# Design review of a nanobody against a Tll0287-like protein

The starting design was a 118-residue nanobody (VHH) set against the helices, strands and loops of a Tll0287-like domain-containing protein from Gammaproteobacteria. All structures and changes in binding described here were computed, not measured.

Target sequence: MLSPNIYLRYSLAAAIAISVTFPLGTLAESAQAQMSEQTAMQKSQAAIKEYATTLKAALQTAMKAGGPMAAIPVCHTQAPQIAAQVGKKYDLEIHRTSLKPRAIAPQPWEKTVLEQFEVEKDAGKPIGKIVWHKTVDENGQKELRLMKAIPTGEVCLTCHGTNVAPAVLSKIKSLYPNDEATGYKLGDIRGAFSVTAALN

Starting design: QVKLEESGGGLVQAGGSLRLSCAASGSTVDDLTIGWFRQAPGKEREFVADIFEFFGITYYADSVKGRFTIYRDNYKNTVYLQMNSLKPEDTAVYYCNAGPLWGVDDYWGQGTQVTVSS

The two are predicted to dock like this:
């Protein structure tokens, strides 16, 4: 009659196998450490896509409903909300900025990148190909920084062009008293998407 | 992996026309920025035209404005360059170039020769 004690010892050995499941807790903790440079790059691109498409859809809806007068408040109110929602979804920070700011002035490093984008455009690089990224160590925290140039299209000229209607300018000034984001021509760089993603 | 295949090059007399094609595979043209570059013998590669459909914009080098037209066909997953009023100085190897609309990668075709005789 050794069987009950032998099975009990084997049951204790199976309990050791249960302790192997503790790596699942480690995997959960490692999820934050899995923000590798490659993952951060993929999330940054997905975030830009989602931000751009969501904002464009909101602007198109407003333009259909009430023209540029209805679309301007969408940029003022909804664009920051979309940026926050997308940033939370992809665990990063995203915004738009430019050398001629409307809403968000560039940080010094963003200004340097935007100036380089102008050099690349003037050298003949198509704006759709103009992108920059770098991994930096900011006060002991590694982060991926990515900027993607935004071109001035025909629809952009209504609010950003050289001949913006007086009513549209008045609405812009009411929301952005210090606006600098007019005088763009078709094919100019209007600004950039700017993404910062913490690594590790 | 995105692949680009150019076609439609050849020999044409000055004043003539050609249409170049860039067929994409591995991604849809909706998710790409696609353009054309050219390289004449002994010269650096230069920009010709680009299409950034998301913003509804096309770009042209000054030397080709009014003569060349870039457009796309989503059903064929292809971008075209219609080249009219061709000049001998348009003689070059024409390269299709694409990148992800929101990314950093860069893809090139193998090129197609365009020769414009005087």
């Amino acid at each position: 009659m050794l069987s009950p004690n032998i099975y009990l010892r084997y049951s204790l050995a199976a309990a050791i196998a249960i302790s192997v499941t503790f790596p699942l807790g480690t995997l959960a903790e490692s999820a934050q450490a899995q923000m590798s440079e490659q993952t951060a790059m993929q999330k940054s691109q997905a975030a830009i896509k989602e931000y751009a498409t969501t904002l464009k859809a909101a602007l198109q809806t407003a333009m259909k409903a009430g023209g540029p007068m209805a679309a301007i408040p969408v940029c003022h109110t909804q664009a920051p909300q979309i940026a926050a929602q997308v940033g939370k979804k992809y665990d990063l920070e995203i915004h738009r900025t430019s050398l001629k700011p409307r809403a968000i002035a560039p940080q010094p490093w963003e200004k340097t990148v935007l100036e380089q984008f102008e050099v690349e455009k003037d050298a003949g690089k198509p704006i759709g190909k103009i992108v920059w990224h770098k991994t930096v160590d900011e006060n002991g925290q590694k982060e991926l920084r990515l900027m993607k140039a935004i071109p001035t299209g025909e629809v952009c000229l209504t609010c950003h062009g050289t001949n913006v209607a007086p009513a549209v300018l008045s609405k812009i000034k009411s929301l952005y008293p210090n606006d600098e984001a007019t005088g763009y021509k078709l094919g100019d760089i209007r600004g950039a998407f700017s993404v910062t993603a913490a690594l590790n | 992996q995105v692949k680009l295949e150019e076609s439609g090059g050849g020999l044409v007399q000055a004043g003539g026309s050609l249409r170049l094609s860039c067929a994409a595979s591995g991604s849809t043209v909706d998710d790409l920025t696609i353009g054309w570059f050219r390289q004449a013998p002994g010269k650096e590669r230069e920009f010709v035209a680009d299409i950034f459909e998301f913003f509804g914009i096309t770009y042209y080098a000054d030397s080709v404005k009014g003569r060349f037209t870039i457009y796309r066909d989503n059903y064929k997953n292809t971008v075209y360059l219609q080249m009219n009023s061709l000049k001998p100085e348009d003689t070059a190897v024409y390269y299709c170039n694409a990148g992800p609309l929101w990314g950093v990668d860069d893809y090139w075709g193998q090129g197609t020769q365009v020769t414009v005789s005087s």

Numbering is sequential along each chain and follows no antibody scheme. In the binder's CDR2, Phe54 lay on the target helix bearing Ala52, Thr53 and Lys56, while Phe55 covered target Ile150 and Pro151. In CDR3, Trp102 rested against target Ile48, Lys49, Ala52 and Phe193. Binder Asp31 formed a salt bridge with target Lys49, and binder Thr33, Asp50 and Asn97 made polar contacts with target Lys129.

Each design was compared with its parent sequence, the best one up to that point. Replacements were always in the binder.

## Phe52 to Ile

Phe52, in CDR2, lay against target Gly128 and Pro151. With Ile there, the predicted interaction was strengthened, and this design became the parent sequence. Ile52 met target Ile127 and Gly128, while binder Ile57 left target Leu186. The smaller hydrophobic side chain may have fitted this loop better.

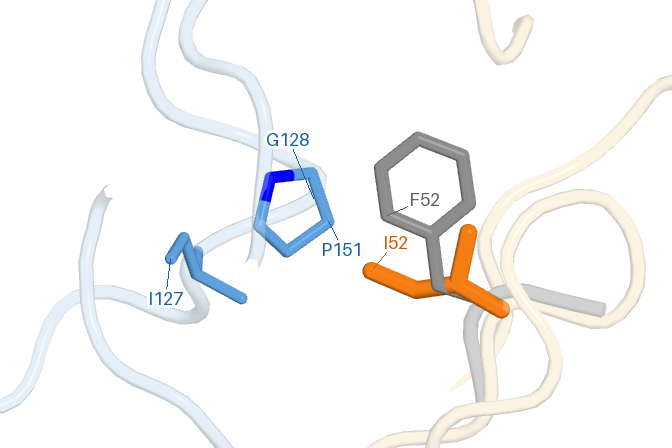
Phe52 to Ile beside target Ile127, Gly128 and Pro151, with the old side chain gray, the new one orange and target residues blue. These views use one predicted model apiece and draw its polar contacts as dashes; the discussion ignores those that don't recur across predictions.

## Gly99 to Val

Gly99, in CDR3, only grazed target Lys129. The Val variant was expected to bind about as well as the parent sequence and was not kept. Val99 leaned on Lys129 and binder Gly103 gained a backbone hydrogen bond to target Lys148, but Ile52 lost target Gly128, perhaps offsetting the gains.

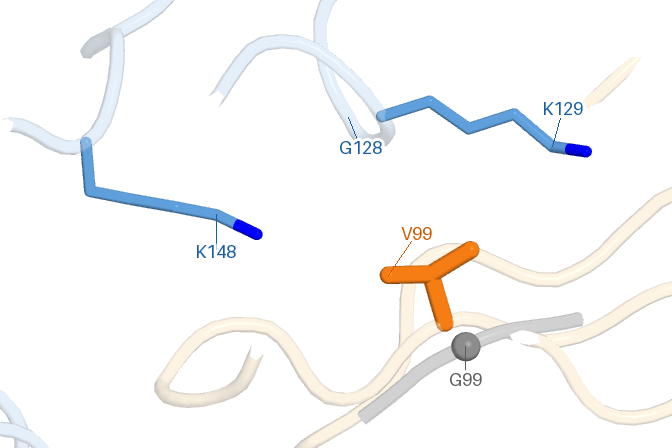
Gly99 to Val, with target Gly128, Lys129 and Lys148.

## Thr33 to Ala

In the parent sequence, Thr33 of CDR1 sat against target Gly128. Carrying Ala, the binder was predicted to bind much as before, so Thr stayed. Ala33 kept that contact and made a backbone hydrogen bond to target Lys129, which also paired with binder Asp50. The threonine hydroxyl appeared dispensable.

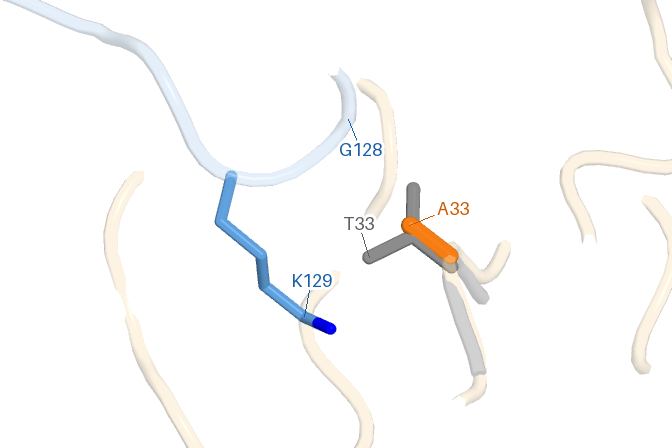
Thr33 to Ala, with target Gly128 and Lys129.

## Ile52 to Ala and Phe54 to Leu

Ile52 touched target Ile127 and Gly128, and Phe54 covered target Ala52, Thr53 and Lys56. Computed binding was far weaker, and the design was dropped. No reliable pose emerged. Both replacements removed hydrophobic surface, a plausible cause, but their effects could not be separated.

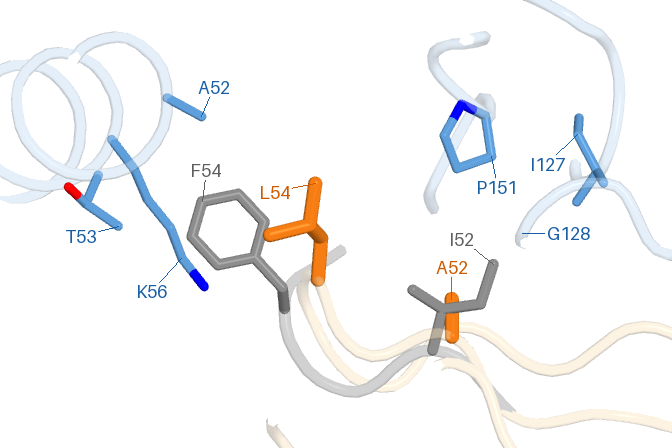
Ile52 to Ala and Phe54 to Leu laid onto the parent pose, with target Ala52, Thr53, Lys56, Ile127 and Gly128.

## Gly99 to Leu

Gly99 still offered no side chain to nearby target Lys129. With Leu, predicted binding held steady, and the parent sequence stood. Leu99 reached Lys129, and binder Thr33 hydrogen-bonded to the backbone of target Gly128. As with Val, an aliphatic contact with this lysine seemed to add little.

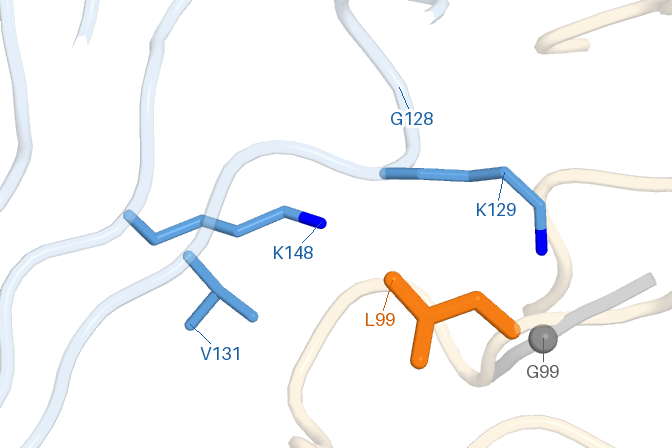
Gly99 to Leu, with target Gly128, Lys129, Val131 and Lys148.

## Tyr59 to Leu, Gly99 to Tyr and Leu101 to Tyr

Tyr59 of CDR2 rested on target Gly187. In CDR3, Gly99 skimmed target Lys129 and Leu101 made a backbone hydrogen bond to target Lys148. Together the replacements strengthened modelled binding, and all were carried forward.

Tyr99 lay across target Gly128 and Lys129. Tyr101 kept the backbone bond, pressed against Gly128 and Lys148, and hydrogen-bonded to the backbone of target Ala149. Leu59 made only faint contact, and binder Thr33 and Ile52 drew back from Gly128. The new tyrosines probably supplied the gain, since flat rings can cover the exposed backbone at a glycine, but neither was tested alone.

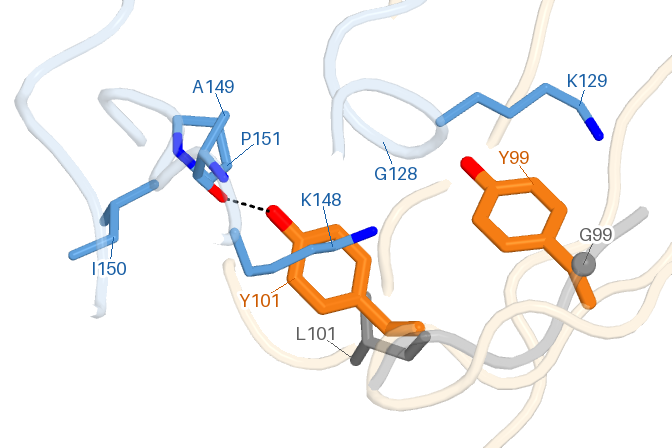
Leu101 to Tyr and Gly99 to Tyr, with target Gly128, Lys129, Lys148 and Ala149.

## Phe54 to Gln

Phe54 lay over target Ala52, Thr53 and Lys56, with a backbone hydrogen bond to the lysine. In the Gln variant the predicted interaction was weakened, so Phe was retained. Only the backbone bond survived, suggesting that a flexible polar side chain could not replace the ring on the helix's nonpolar surface.

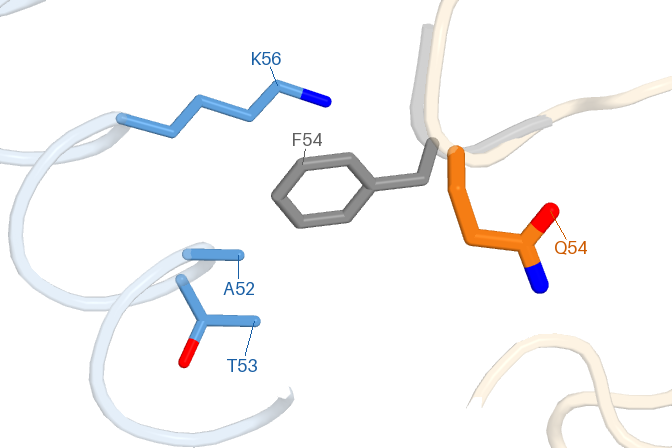
Phe54 to Gln, with target Ala52, Thr53 and Lys56.

## Tyr101 to Lys, Gly103 to Arg and Asp106 to Tyr

In CDR3, Tyr101 engaged target Gly128, Lys148 and Ala149, Gly103 brushed target Gln45, and Asp106 formed a salt bridge with target Lys129. The variant was expected to bind far less avidly than the parent sequence and was discarded. It could not be placed with confidence. Adding positive charges and removing an acid near target lysines may have caused repulsion, on top of losing the ring at 101.

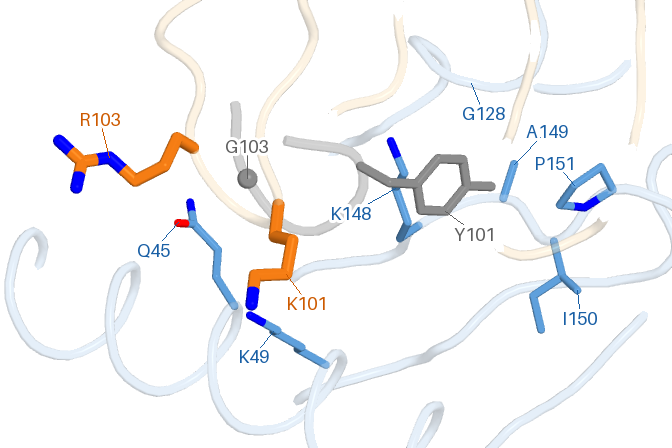
Tyr101 to Lys and Gly103 to Arg laid onto the parent pose, with target Gln45, Lys49, Gly128 and Lys148.

## Phe54 to Ser

Ser replaced the ring that covered target Ala52, Thr53 and Lys56. Carrying it, the binder was predicted to bind worse than the parent sequence, which was kept. Like Gln, Ser preserved only the backbone hydrogen bond to Lys56, again pointing to the value of the ring's packing.

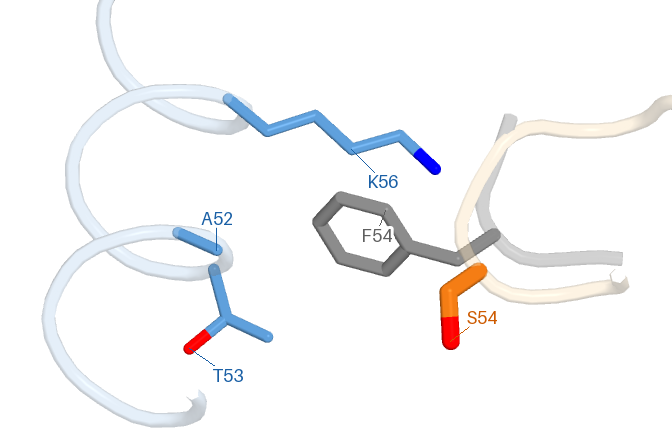
Phe54 to Ser, with target Ala52, Thr53 and Lys56.

## Ile52 to Val and Tyr99 to Ser

Ile52 by now only grazed target Ile127 and Gly128, while Tyr99 covered target Gly128 and Lys129. This design was computed to bind less strongly and was set aside.

The binder shifted. Val52 met target Pro151, Ser99 touched Lys129 alone, and binder Glu53 gained a salt bridge with target Lys148. The framework's Phe37 and Phe47 lost target Lys129 and Pro126, respectively. The smaller side chains may have loosened the grip on that loop.

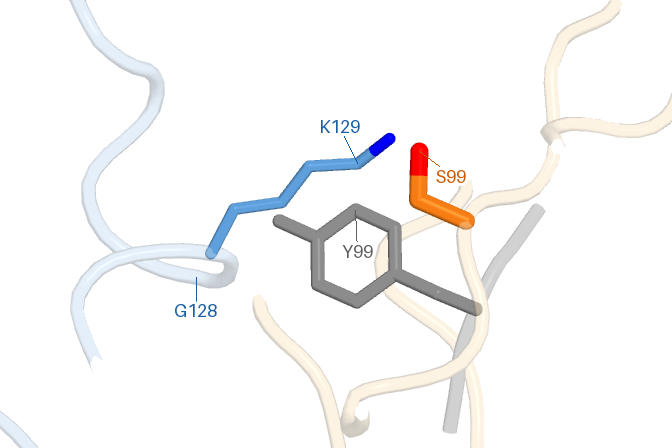
Tyr99 to Ser, with target Gly128 and Lys129.

## Phe55 to Val and Ile57 to His

Phe55 sat on target Ile150 and Pro151, and its CDR2 neighbor Ile57 on target Pro151 and Gly153. Predicted binding worsened greatly, and neither replacement was kept. There was no dependable pose to inspect, though reduced hydrophobic cover around Pro151 was a plausible cause.

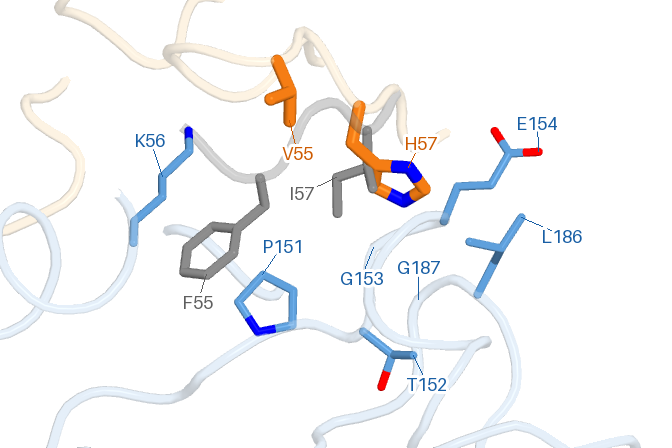
Phe55 to Val and Ile57 to His laid onto the parent pose, with target Pro151, Gly153 and Leu186.

## Asp50 to Asn and Phe55 to Val

Asp50, in CDR2, lightly touched target Pro126, and Phe55 covered target Ile150 and Pro151. These replacements sharply weakened modelled binding and were dropped. The pose was again uncertain. Suspicion fell on Val55, shared with the previous design, although the lost charge could also have mattered.

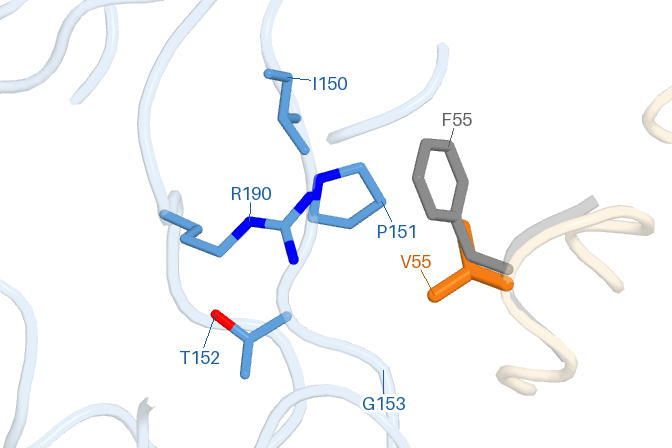
Phe55 to Val laid onto the parent pose, with target Ile150, Pro151 and Thr152.

## Phe55 to Ile

Here Phe55, over target Ile150 and Pro151, was replaced alone. In the Ile variant the predicted interaction was greatly weakened, and the parent sequence stood.

Ile55 touched target Pro151 and Phe193 but not Ile150, and the pose moved. Binder Phe54, Tyr101 and Trp102 lost their packing against target Lys56, Gly128 and Ala52, respectively. Hydrophobicity alone seemed insufficient at 55, where a short branched side chain probably could not seat the binder as a ring did.

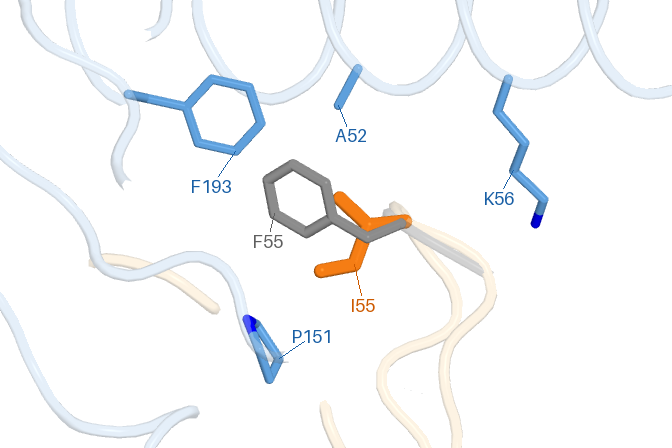
Phe55 to Ile, with the parent binder laid onto the new pose beside target Ala52, Lys56, Pro151 and Phe193.

## Ile52 to Tyr, Glu53 to Leu and Leu59 to Ile

These CDR2 residues made only glancing contacts: Ile52 with target Ile127 and Gly128, Glu53 with target Lys56, and Leu59 with target Ile127 and Gly187. The variant was expected to bind less avidly and was not adopted.

Tyr52 lay on Gly128 and hydrogen-bonded to its backbone, Ile59 met Gly187, and Leu53 stayed peripheral. Binder Ile57 traded target Pro151 for Leu186. A bulky ring at 52 may have been unfavorable, consistent with the earlier gain from Phe to Ile, but this design did not isolate it.

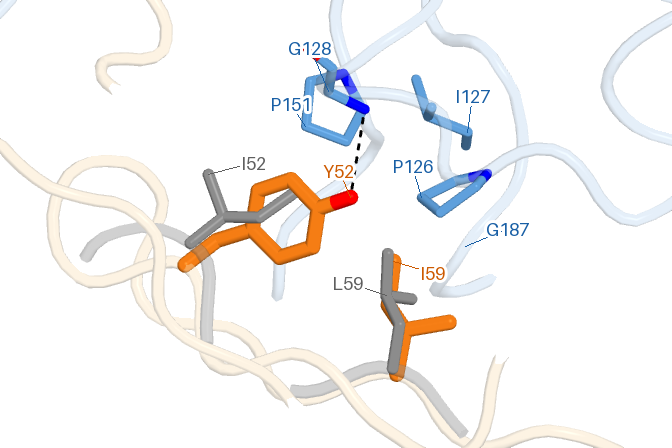
Ile52 to Tyr and Leu59 to Ile, with target Ile127, Gly128, Pro151 and Gly187.

## Phe55 to Trp and Gly103 to Thr

Phe55 rested on target Ile150 and Pro151, while Gly103 scarcely reached target Gln45. Carrying Trp and Thr, the binder was predicted to bind better than the parent sequence, and both were kept.

Trp55 held Ile150 and Pro151 and extended to target Phe193, and Thr103 settled against Gln45. Binder Trp102 gained target Lys148, although Tyr101 lost its bond to target Ala149. The larger ring plausibly covered the hydrophobic patch more fully, but Thr103 may also have contributed.

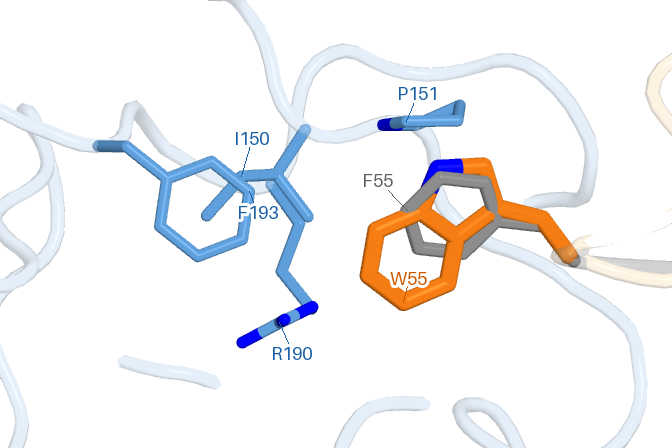
Phe55 to Trp, with target Ile150, Pro151, Arg190 and Phe193.

## The resulting design and what the predictions favored

The design with Trp55 and Thr103 was the best overall, and it also carried Ile52, Leu59, Tyr99 and Tyr101. It was predicted to bind far better than the starting design, with a confidently modelled interface.

Final sequence: QVKLEESGGGLVQAGGSLRLSCAASGSTVDDLTIGWFRQAPGKEREFVADIIEFWGITLYADSVKGRFTIYRDNYKNTVYLQMNSLKPEDTAVYYCNAYPYWTVDDYWGQGTQVTVSS

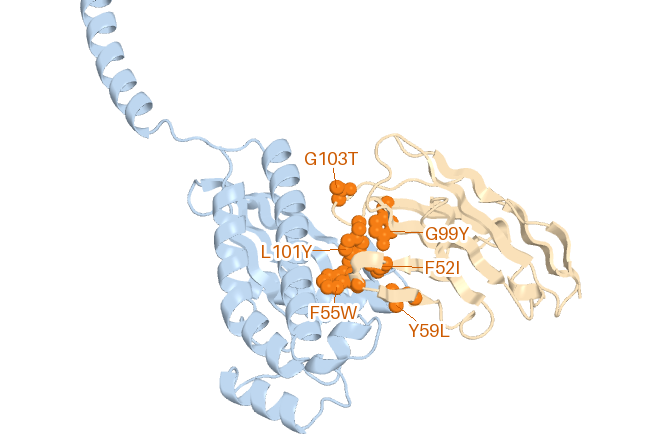
The whole final complex, with the target pale blue, the binder pale orange and side chains that differ from the start as orange spheres.

The predictions favored aromatic side chains in CDR2: Phe at 54 on the target helix, and Phe or Trp at 55 over target Ile150 and Pro151. Single replacements supported a ring at each, as well as Ile over Phe at 52. Tyr at 99 and 101, around target Gly128, Lys129 and Lys148, and Thr at 103 were favored only in combinations. Binder Trp102 and Ile57 supplied further hydrophobic contact, and Asp31 and Asp106 paired with target Lys49 and Lys129, though none was tested alone.

The predictions argued against branched aliphatic residues at 55, polar residues at 54 and, less certainly, added positive charge in CDR3. Ala at 33 and Val or Leu at 99 brought no predicted gain.